# Substitutions in a nanobody designed against ribonuclease T2

The target is ribonuclease T2 from Hyphomicrobiales, a member of a family of RNA-cleaving enzymes. The site combines loops, strands and helices. All structures and binding effects described here come from calculation rather than experiment.

Target sequence, possibly one domain of the protein: MRGSGRRPRLAGRGAALAALTALGLFLGTGSASAAGPERGARPGSFDFYVLALSWSPGFCALSDKADEREQCRDGAELGFVVHGLWPQRERGYPTDCAGMPRNPSRAAVAQAAGLFPDEGLARYQWRKHGTCSGKSPSDYFADVKRARDMVTIPPQLQDTAADQSFTPIDLERAFVAVNKGLRTDMMSVVCRRGVLQEVRICLSKDLRGFVSCPEIDRSGCRFGDLKVKAPR

Starting nanobody, numbered sequentially along the chain rather than by an antibody scheme: EVQLQASGGGLVQAGGSLRLSCAASRSLGRFLLAGWYRQAPGKQRELVASISRSGLTDYPDSVKGRFAISRDNAENTVYLQMNSLKPEDTAVYYCNTQKSWNRQFWGQGTQVTVSS

Backbone model:
């Protein structure tokens, strides 16, 4: 009359088999799909660059740390600014590469004046990304300038006084229209909560042209109207 | 639209000093970089001094130690203090500011003439 065999001690049968099967598939799938940063990589071992153009008003509108950013002060009137020039691989990317100076010299930082919204960003971009270029700090900042000069900002995104609306593809097409050799598969639009944050453009390692970048292209926003915040 | 008004040029004897001013029609905080350039007859325009938003300065060797750039955000003015002037400093001096994405604005030139 004690139904010990009738108690559903099925935990071992149903739960164990299902859990082991799901765990095995989850672990195998999760490990195979991750292509994160390689910290401490060897300098110069990369395939192409990403030039990241931050839309300063959009960054400031959503940043938890906007009060700490000089670019976000009222009256800054910044549009696109250089966020960085990032060595990339087809899958993943190197960071904090070994055997390079951790900090740029004062002269190298002076050379970067006018490239980034502030000098702290220039120093950070060198440490995290520039160390992977295989170049000195000065040569890396010269390359950032060269990369910036390869890209023309569409007139619709210059000297704006009011918020605008674009679809992601229309924003990309605006860039394509003014940049010879650029195609939409060579760039992406980064947004957050419907607000434009960044445009990323893929450049050849020698900085002589644009290149296709499927991983970067797929990472972008695809849907809906984006708000392009007016400069502060 | 930004307008820059350069002033303070003139005639000065070698060894003398001048202070150039560049008044901006908009807040200096709007620019990533401000600077002074000069052009002597028959020569290319050259950078003389630059100052970043954070106050980082840069000078070519030809003027280092003799010239000092500064700015006053309350007056929206960039200054160039020129000391120990030499005849080779004779030129038209231009101020310049730069917004993001290489958008530059130029002032009218102001003549500096240094007599020997």
């Amino acid at each position: 009359m004690r139904g010990s065999g009738r108690r559903p001690r099925l935990a071992g049968r149903g739960a164990a088999l299902a859990a082991l099967t799901a765990l095995g598939l989850f672990l195998g799938t999760g490990s195979a799909s991750a292509a994160g940063p390689e910290r401490g990589a060897r300098p110069g071992s990369f395939d192409f660059y990403v030039l990241a153009l931050s839309w300063s008003p959009g960054f400031c509108a959503l940043s938890d740390k906007a009060d700490e950013r000089e670019q976000c002060r009222d009256g800054a009137e910044l549009g696109f600014v250089v966020h960085g020039l990032w060595p990339q691989r087809e899958r993943g990317y190197p960071t904090d590469c070994a055997g390079m100076p951790r900090n740029p010299s004062r002269a190298a930082v002076a050379q970067a004046a006018g490239l980034f919204p502030d000098e702290g960003l220039a120093r950070y971009q060198w440490r995290k990304h520039g160390t992977c270029s295989g170049k000195s700090p000065s040569d890396y900042f010269a390359d950032v300038k060269r990369a910036r000069d390869m890209v023309t900002i569409p007139p619709q995104l210059q000297d704006t006084a009011a918020d605008q609306s674009f679809t992601p593809i229309d924003l990309e097409r605006a860039f394509v229209a003014v940049n010879k050799g650029l195609r939409t598969d060579m760039m992406s639009v980064v947004c957050r909560r419907g607000v434009l944050q960044e445009v990323r453009i893929c450049l050849s390692k020698d900085l002589r042209g644009f290149v296709s970048c499927p991983e970067i292209d797929r990472s972008g926003c695809r849907f809906g109207d984006l708000k392009v915040k007016a400069p502060r | 639209e930004v307008q820059l008004q350069a002033s303070g040029g003139g005639l000065v004897q070698a060894g003398g000093s001048l202070r150039l001013s560049c008044a901006a029609s908009r807040s200096l905080g709007r620019f990533l970089l401000a600077g002074w350039y000069r052009q002597a007859p028959g020569k290319q325009r050259e950078l003389v001094a630059s100052i970043s938003r954070s106050g980082l300065t840069d000078y070519p060797d030809s003027v280092k130690g003799r010239f000092a750039i500064s700015r006053d955000n309350a007056e929206n003015t960039v200054y160039l203090q020129m000391n120990s002037l030499k005849p080779e400093d004779t030129a038209v001096y231009y101020c310049n500011t730069q917004k993001s994405w290489n958008r530059q604005f130029w002032g009218q030139g102001t003549q500096v003439t240094v007599s020997s």

The nanobody's CDR1 loop meets target Glu77, Leu78, Ala113 and Gly114, while CDR2 lies against target Val109, Ala110 and Glu119. From CDR3, Trp101 nestles among largely hydrophobic target residues, and Arg103 pairs with target Asp159. Each round modifies the current lead, meaning the best design so far, and is compared with it.

## Round 1: p.Asn102Trp

What does a large aromatic side chain do at this CDR3 position?

Result: Predicted binding is about the same, and the starting design remains the lead. Asn102 rests against target Arg148, whereas tryptophan reaches target Phe80, Ile153 and Gln158. Elsewhere, binder Leu33 picks up target Gly114 and binder Lys99 meets target Glu77. However, binder Ser100 loses its hydrogen bond to the target's Phe80 backbone, and Trp101 no longer packs against target Val151. Gains and losses may cancel.

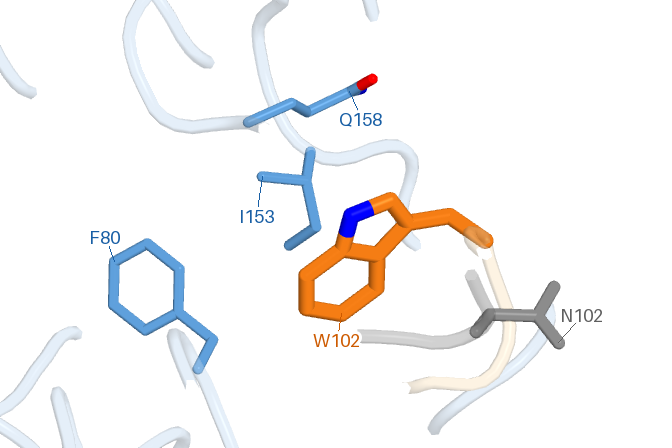
p.Asn102Trp near target Phe80, Ile153 and Gln158, with the old binder laid onto the new pose, the old side chain gray, the new one orange and target residues blue. Throughout, dashed lines are the polar contacts of just the one model drawn; the text goes by what most predictions agree on, which may be fewer bonds.

## Round 2: p.Leu32Ile

Can isoleucine stand in for its isomer in CDR1?

Result: Predicted binding is weaker, so the leucine stays. Leu32 sits against target Leu78 and Gly114, while the variant cannot be placed reliably on the target. Isoleucine is similarly hydrophobic but branches closer to the backbone, which suggests that shape matters here.

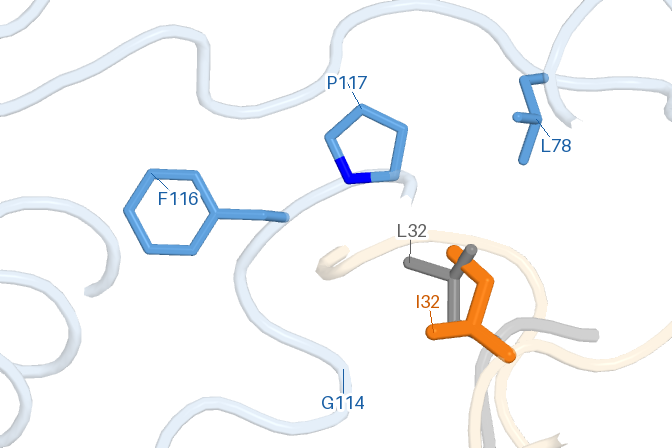
p.Leu32Ile with target Leu78, Gly114, Phe116 and Pro117.

## Round 3: p.Arg53Ser

Binder Arg53, in CDR2, lies near target Arg73, another positive charge. What happens with a small, neutral serine?

Result: The variant is inferior by the score and is dropped. Its position on the target is uncertain, leaving no new contacts to examine. Serine removes any repulsion, but the arginine's length or charge may contribute more than that repulsion costs.

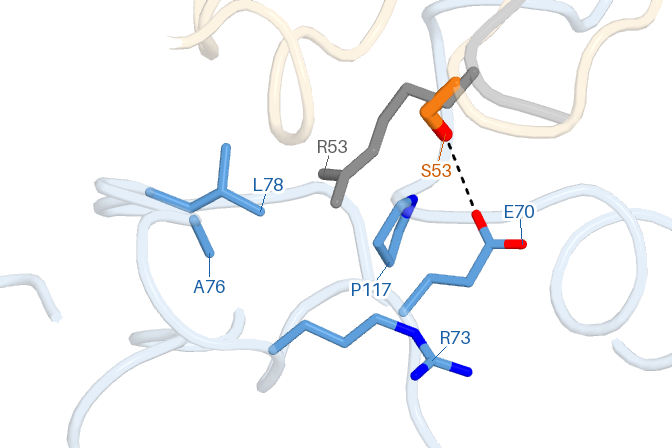
p.Arg53Ser with target Glu70, Arg73, Ala76, Leu78 and Pro117.

## Round 4: p.Arg30Lys

Are two positive side chains interchangeable in CDR1?

Result: The lysine variant is predicted to bind more weakly, and the lead is unchanged. Arg30 lies against target Glu77 and forms a salt bridge with it. No dependable binding arrangement emerges for lysine, whose shorter side chain may be a poor substitute for arginine's flat guanidinium group and its multiple hydrogen-bond donors.

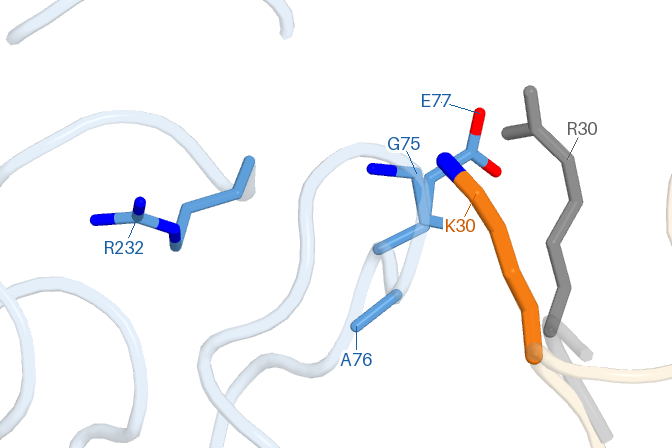
p.Arg30Lys, laid onto the earlier design's pose, with target Gly75, Ala76, Glu77 and Arg232.

## Round 5: p.Asn102Gly

What if CDR3 position 102 has no side chain?

Result: This substitution is predicted to boost binding, and the variant becomes the current lead. The asparagine's contact with target Arg148 dwindles to a graze, so the contacts do not explain the gain. Glycine permits backbone angles that other residues resist, and it may let the loop settle around Trp101. That would also fit the lack of benefit from tryptophan's extra bulk.

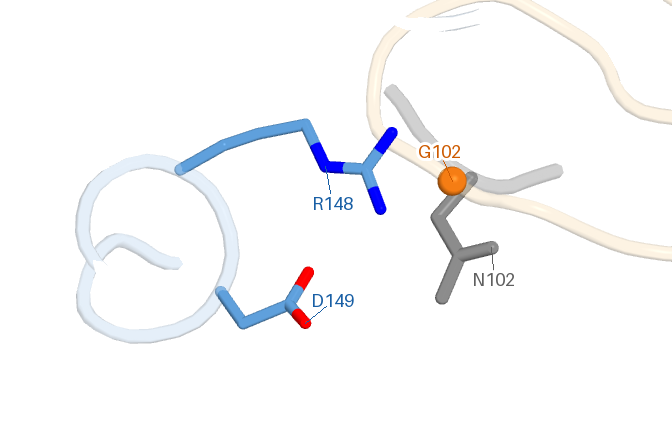
p.Asn102Gly with target Arg148 and Asp149.

## Round 6: p.Gly29Ile

How does the interface respond when a CDR1 glycine gains a branched, hydrophobic side chain?

Result: Predicted binding is stronger, and Ile29 joins Gly102 in the lead. Glycine only brushes target Gly75 and Ala76, but isoleucine packs against both and reaches target Arg73. Binder Arg53 also comes to rest on target Glu70. The added side chain probably covers loop surface that glycine leaves open.

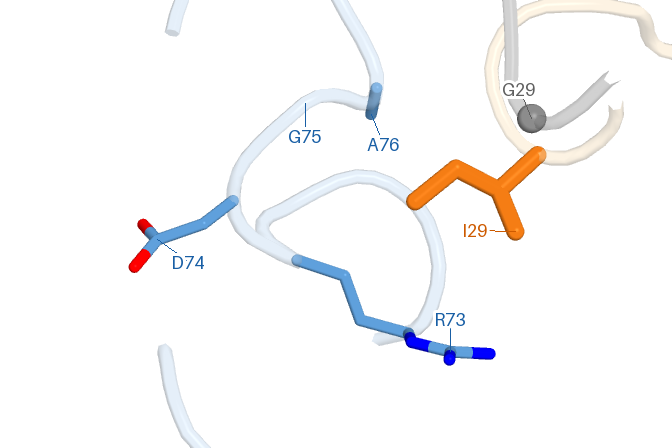
p.Gly29Ile with target Arg73, Asp74, Gly75 and Ala76.

## Round 7: p.Leu32Asn

Does a polar side chain with leucine's branching pattern suit position 32?

Result: The variant is far inferior by the score and is not kept. Leucine's fit against target Leu78 and Gly114 gives way to an uncertain placement of the nanobody. Burying an amide beside a hydrophobic residue is costly without hydrogen-bond partners, which may account for the decline.

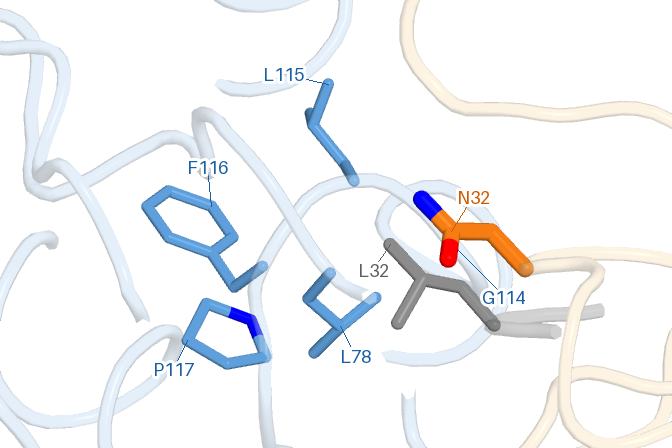
p.Leu32Asn with target Leu78, Gly114, Leu115, Phe116 and Pro117.

## Round 8: p.Arg53Tyr

How does an aromatic ring compare with arginine in CDR2?

Result: Tyrosine is predicted to diminish binding sharply, so Arg53 remains. In the current lead, this arginine leans on target Glu70 and hydrogen-bonds to its backbone. The variant has no trustworthy modelled position. Since both serine and tyrosine fall short, a long, flexible, positive side chain seems to suit this spot.

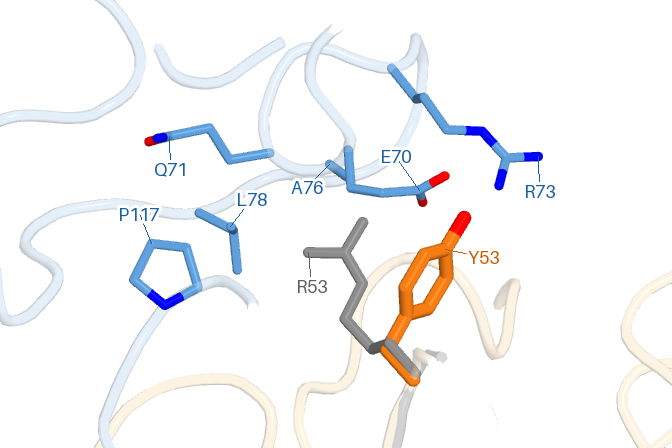
p.Arg53Tyr, laid onto the earlier design's pose, with target Glu70, Gln71, Arg73, Ala76, Leu78 and Pro117.

## Round 9: p.Leu32Ala

What follows from trimming the CDR1 leucine to a methyl group?

Result: Predicted binding is much weaker, and the lead stands. The modelling does not settle on a convincing complex. Alanine is nonpolar, but is probably too short to span target Leu78 and Gly114 as leucine does.

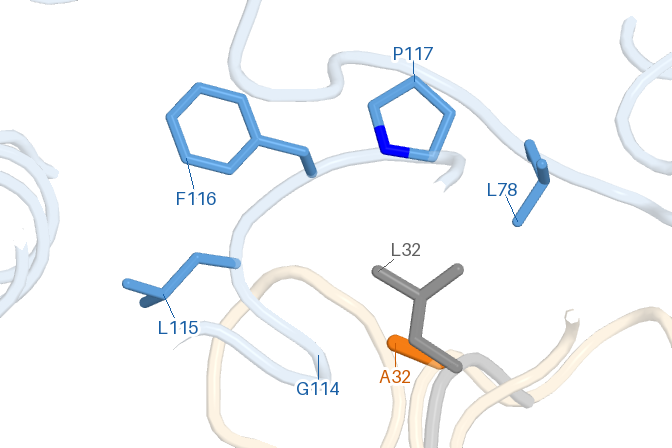
p.Leu32Ala with target Leu78, Gly114, Leu115, Phe116 and Pro117.

## Round 10: p.Ile29Tyr

What changes when position 29 carries a ring with a hydroxyl group?

Result: The two designs are comparable by the score, and Ile29 is retained. Isoleucine contacts target Arg73, Gly75 and Ala76. Tyrosine concentrates on Arg73, both packing against it and forming a hydrogen bond. This position appears to accept different ways of engaging the target loop.

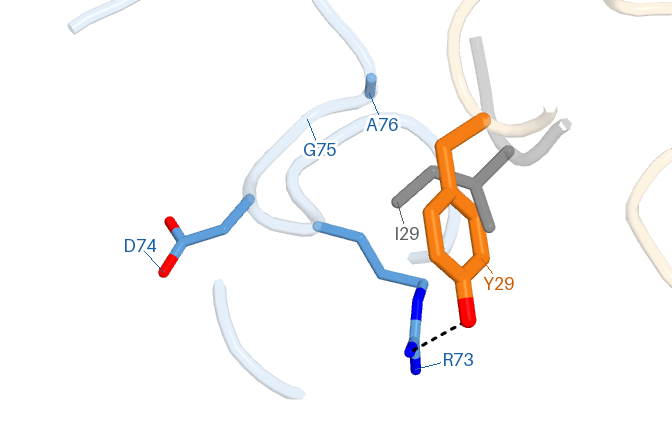
p.Ile29Tyr with target Arg73, Asp74, Gly75 and Ala76.

## Round 11: p.Thr57Ser

Does the methyl group of this CDR2 threonine matter?

Result: Predicted binding is essentially unchanged, and the lead keeps its threonine. The backbone of Thr57 hydrogen-bonds to target Arg106, which Ser57 only skims. Binder Arg53 also loses its packing against target Glu70. Neither loss appears to cost much in this setting.

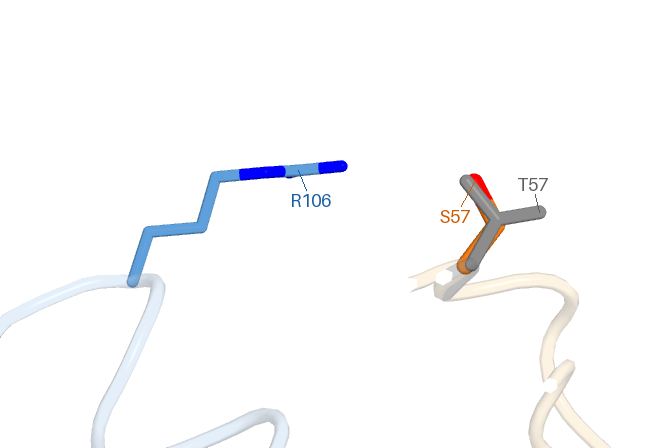
p.Thr57Ser with target Arg106.

## Round 12: p.Ser100Asp and p.Gln104Glu

What do two acidic residues do when introduced together in CDR3?

Result: The double variant is predicted to bind more tightly and takes over as the current lead. Ser100 hydrogen-bonds to the backbone of target Phe80 and touches target Val81. Asp100 instead lies against target Leu78 and hydrogen-bonds to the backbone of target Gly79. Position 104 makes no lasting target contact as either glutamine or glutamate. The new arrangement at 100 could help, as could the altered loop charge, but neither substitution is tested alone, so neither can take the credit.

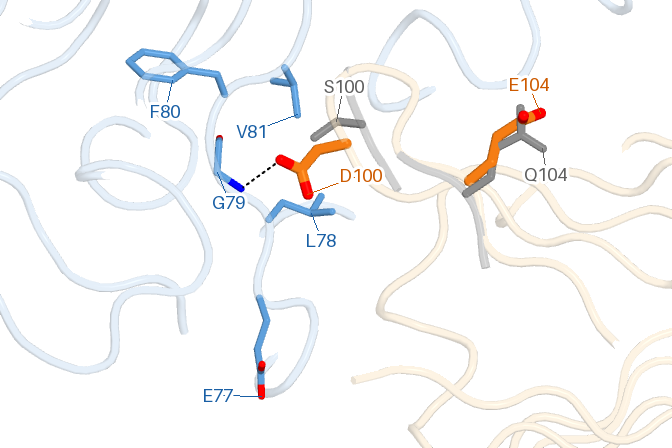
p.Ser100Asp and p.Gln104Glu with target Glu77, Leu78, Gly79, Phe80 and Val81.

## Round 13: p.Leu33Trp

How does a bulkier hydrophobic residue fare at CDR1 position 33?

Result: Tryptophan is predicted to diminish binding and is not carried forward. Leu33 rests on target Ala113, and tryptophan touches both Ala113 and Gly114. The wider contact does not explain the decline, although the ring might crowd this part of the interface.

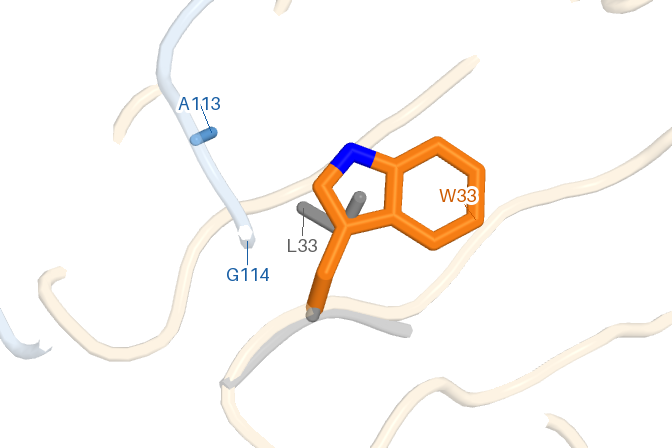
p.Leu33Trp with target Ala113 and Gly114.

## Round 14: p.Leu32Val

What does a side chain one carbon smaller than leucine do at position 32?

Result: The valine variant is predicted to bind far more weakly, leaving the lead as it is. Valine still touches target Gly114 but loses target Leu78. Together with isoleucine, asparagine and alanine, this suggests that the position needs leucine's combination of reach, shape and hydrophobicity.

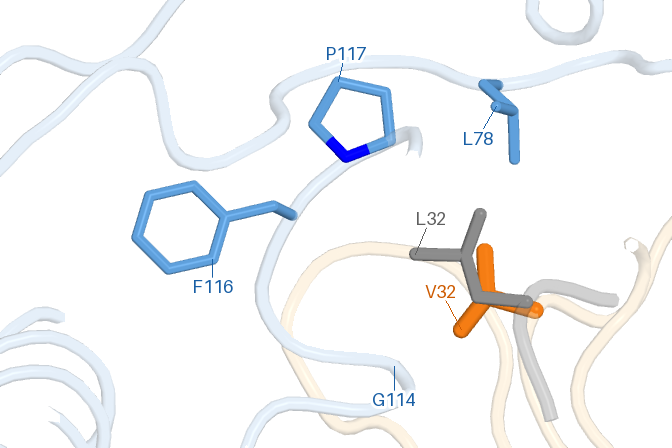
p.Leu32Val with target Leu78, Gly114, Phe116 and Pro117.

## The resulting design

The best design overall comes from round 12 and carries p.Gly29Ile, p.Ser100Asp, p.Asn102Gly and p.Gln104Glu. It is far superior to the starting nanobody by the score, and its interface is predicted with confidence.

Final nanobody: EVQLQASGGGLVQAGGSLRLSCAASRSLIRFLLAGWYRQAPGKQRELVASISRSGLTDYPDSVKGRFAISRDNAENTVYLQMNSLKPEDTAVYYCNTQKDWGREFWGQGTQVTVSS

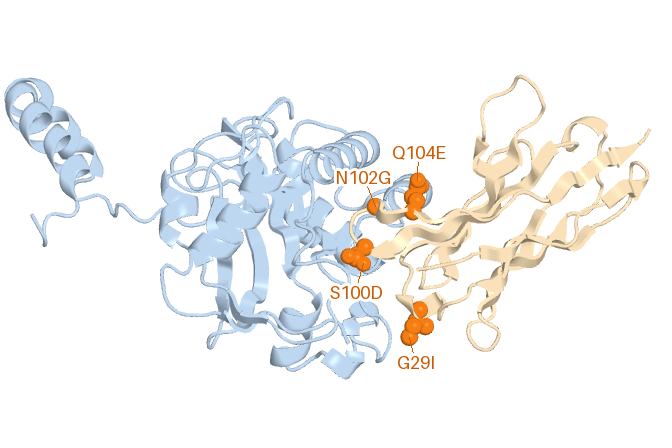
The whole final complex, with the target pale blue, the binder pale orange and side chains that differ from the start as orange spheres.

## What this target wants from a binder

In CDR1, the predictions favor leucine at 32 against target Leu78 and Gly114, arginine at 30 paired with target Glu77, and leucine at 33 on target Ala113. Position 29 benefits from a substantial side chain, with isoleucine and tyrosine performing alike. In CDR2, they favor arginine at 53 beside target Glu70. In CDR3, they favor glycine at 102 and the combination of Asp100 and Glu104.

Other modelled contacts persist but are never tested by substitution. Binder Trp101 sits among target Leu51, Leu53, Phe80, Val81, Val82, Arg148, Val151 and Ile153, suggesting a place for a large aromatic group. Binder Ser52 and Ser54 hydrogen-bond to target Glu119, Leu56 covers target Val109 and Ala110, and Arg103 forms a salt bridge with target Asp159.

The predictions argue against shorter, polar or differently branched residues at binder position 32, lysine at 30, serine or tyrosine at 53, and tryptophan at 33. Here, neither a conservative substitution nor a wider contact guarantees that predicted binding will hold up.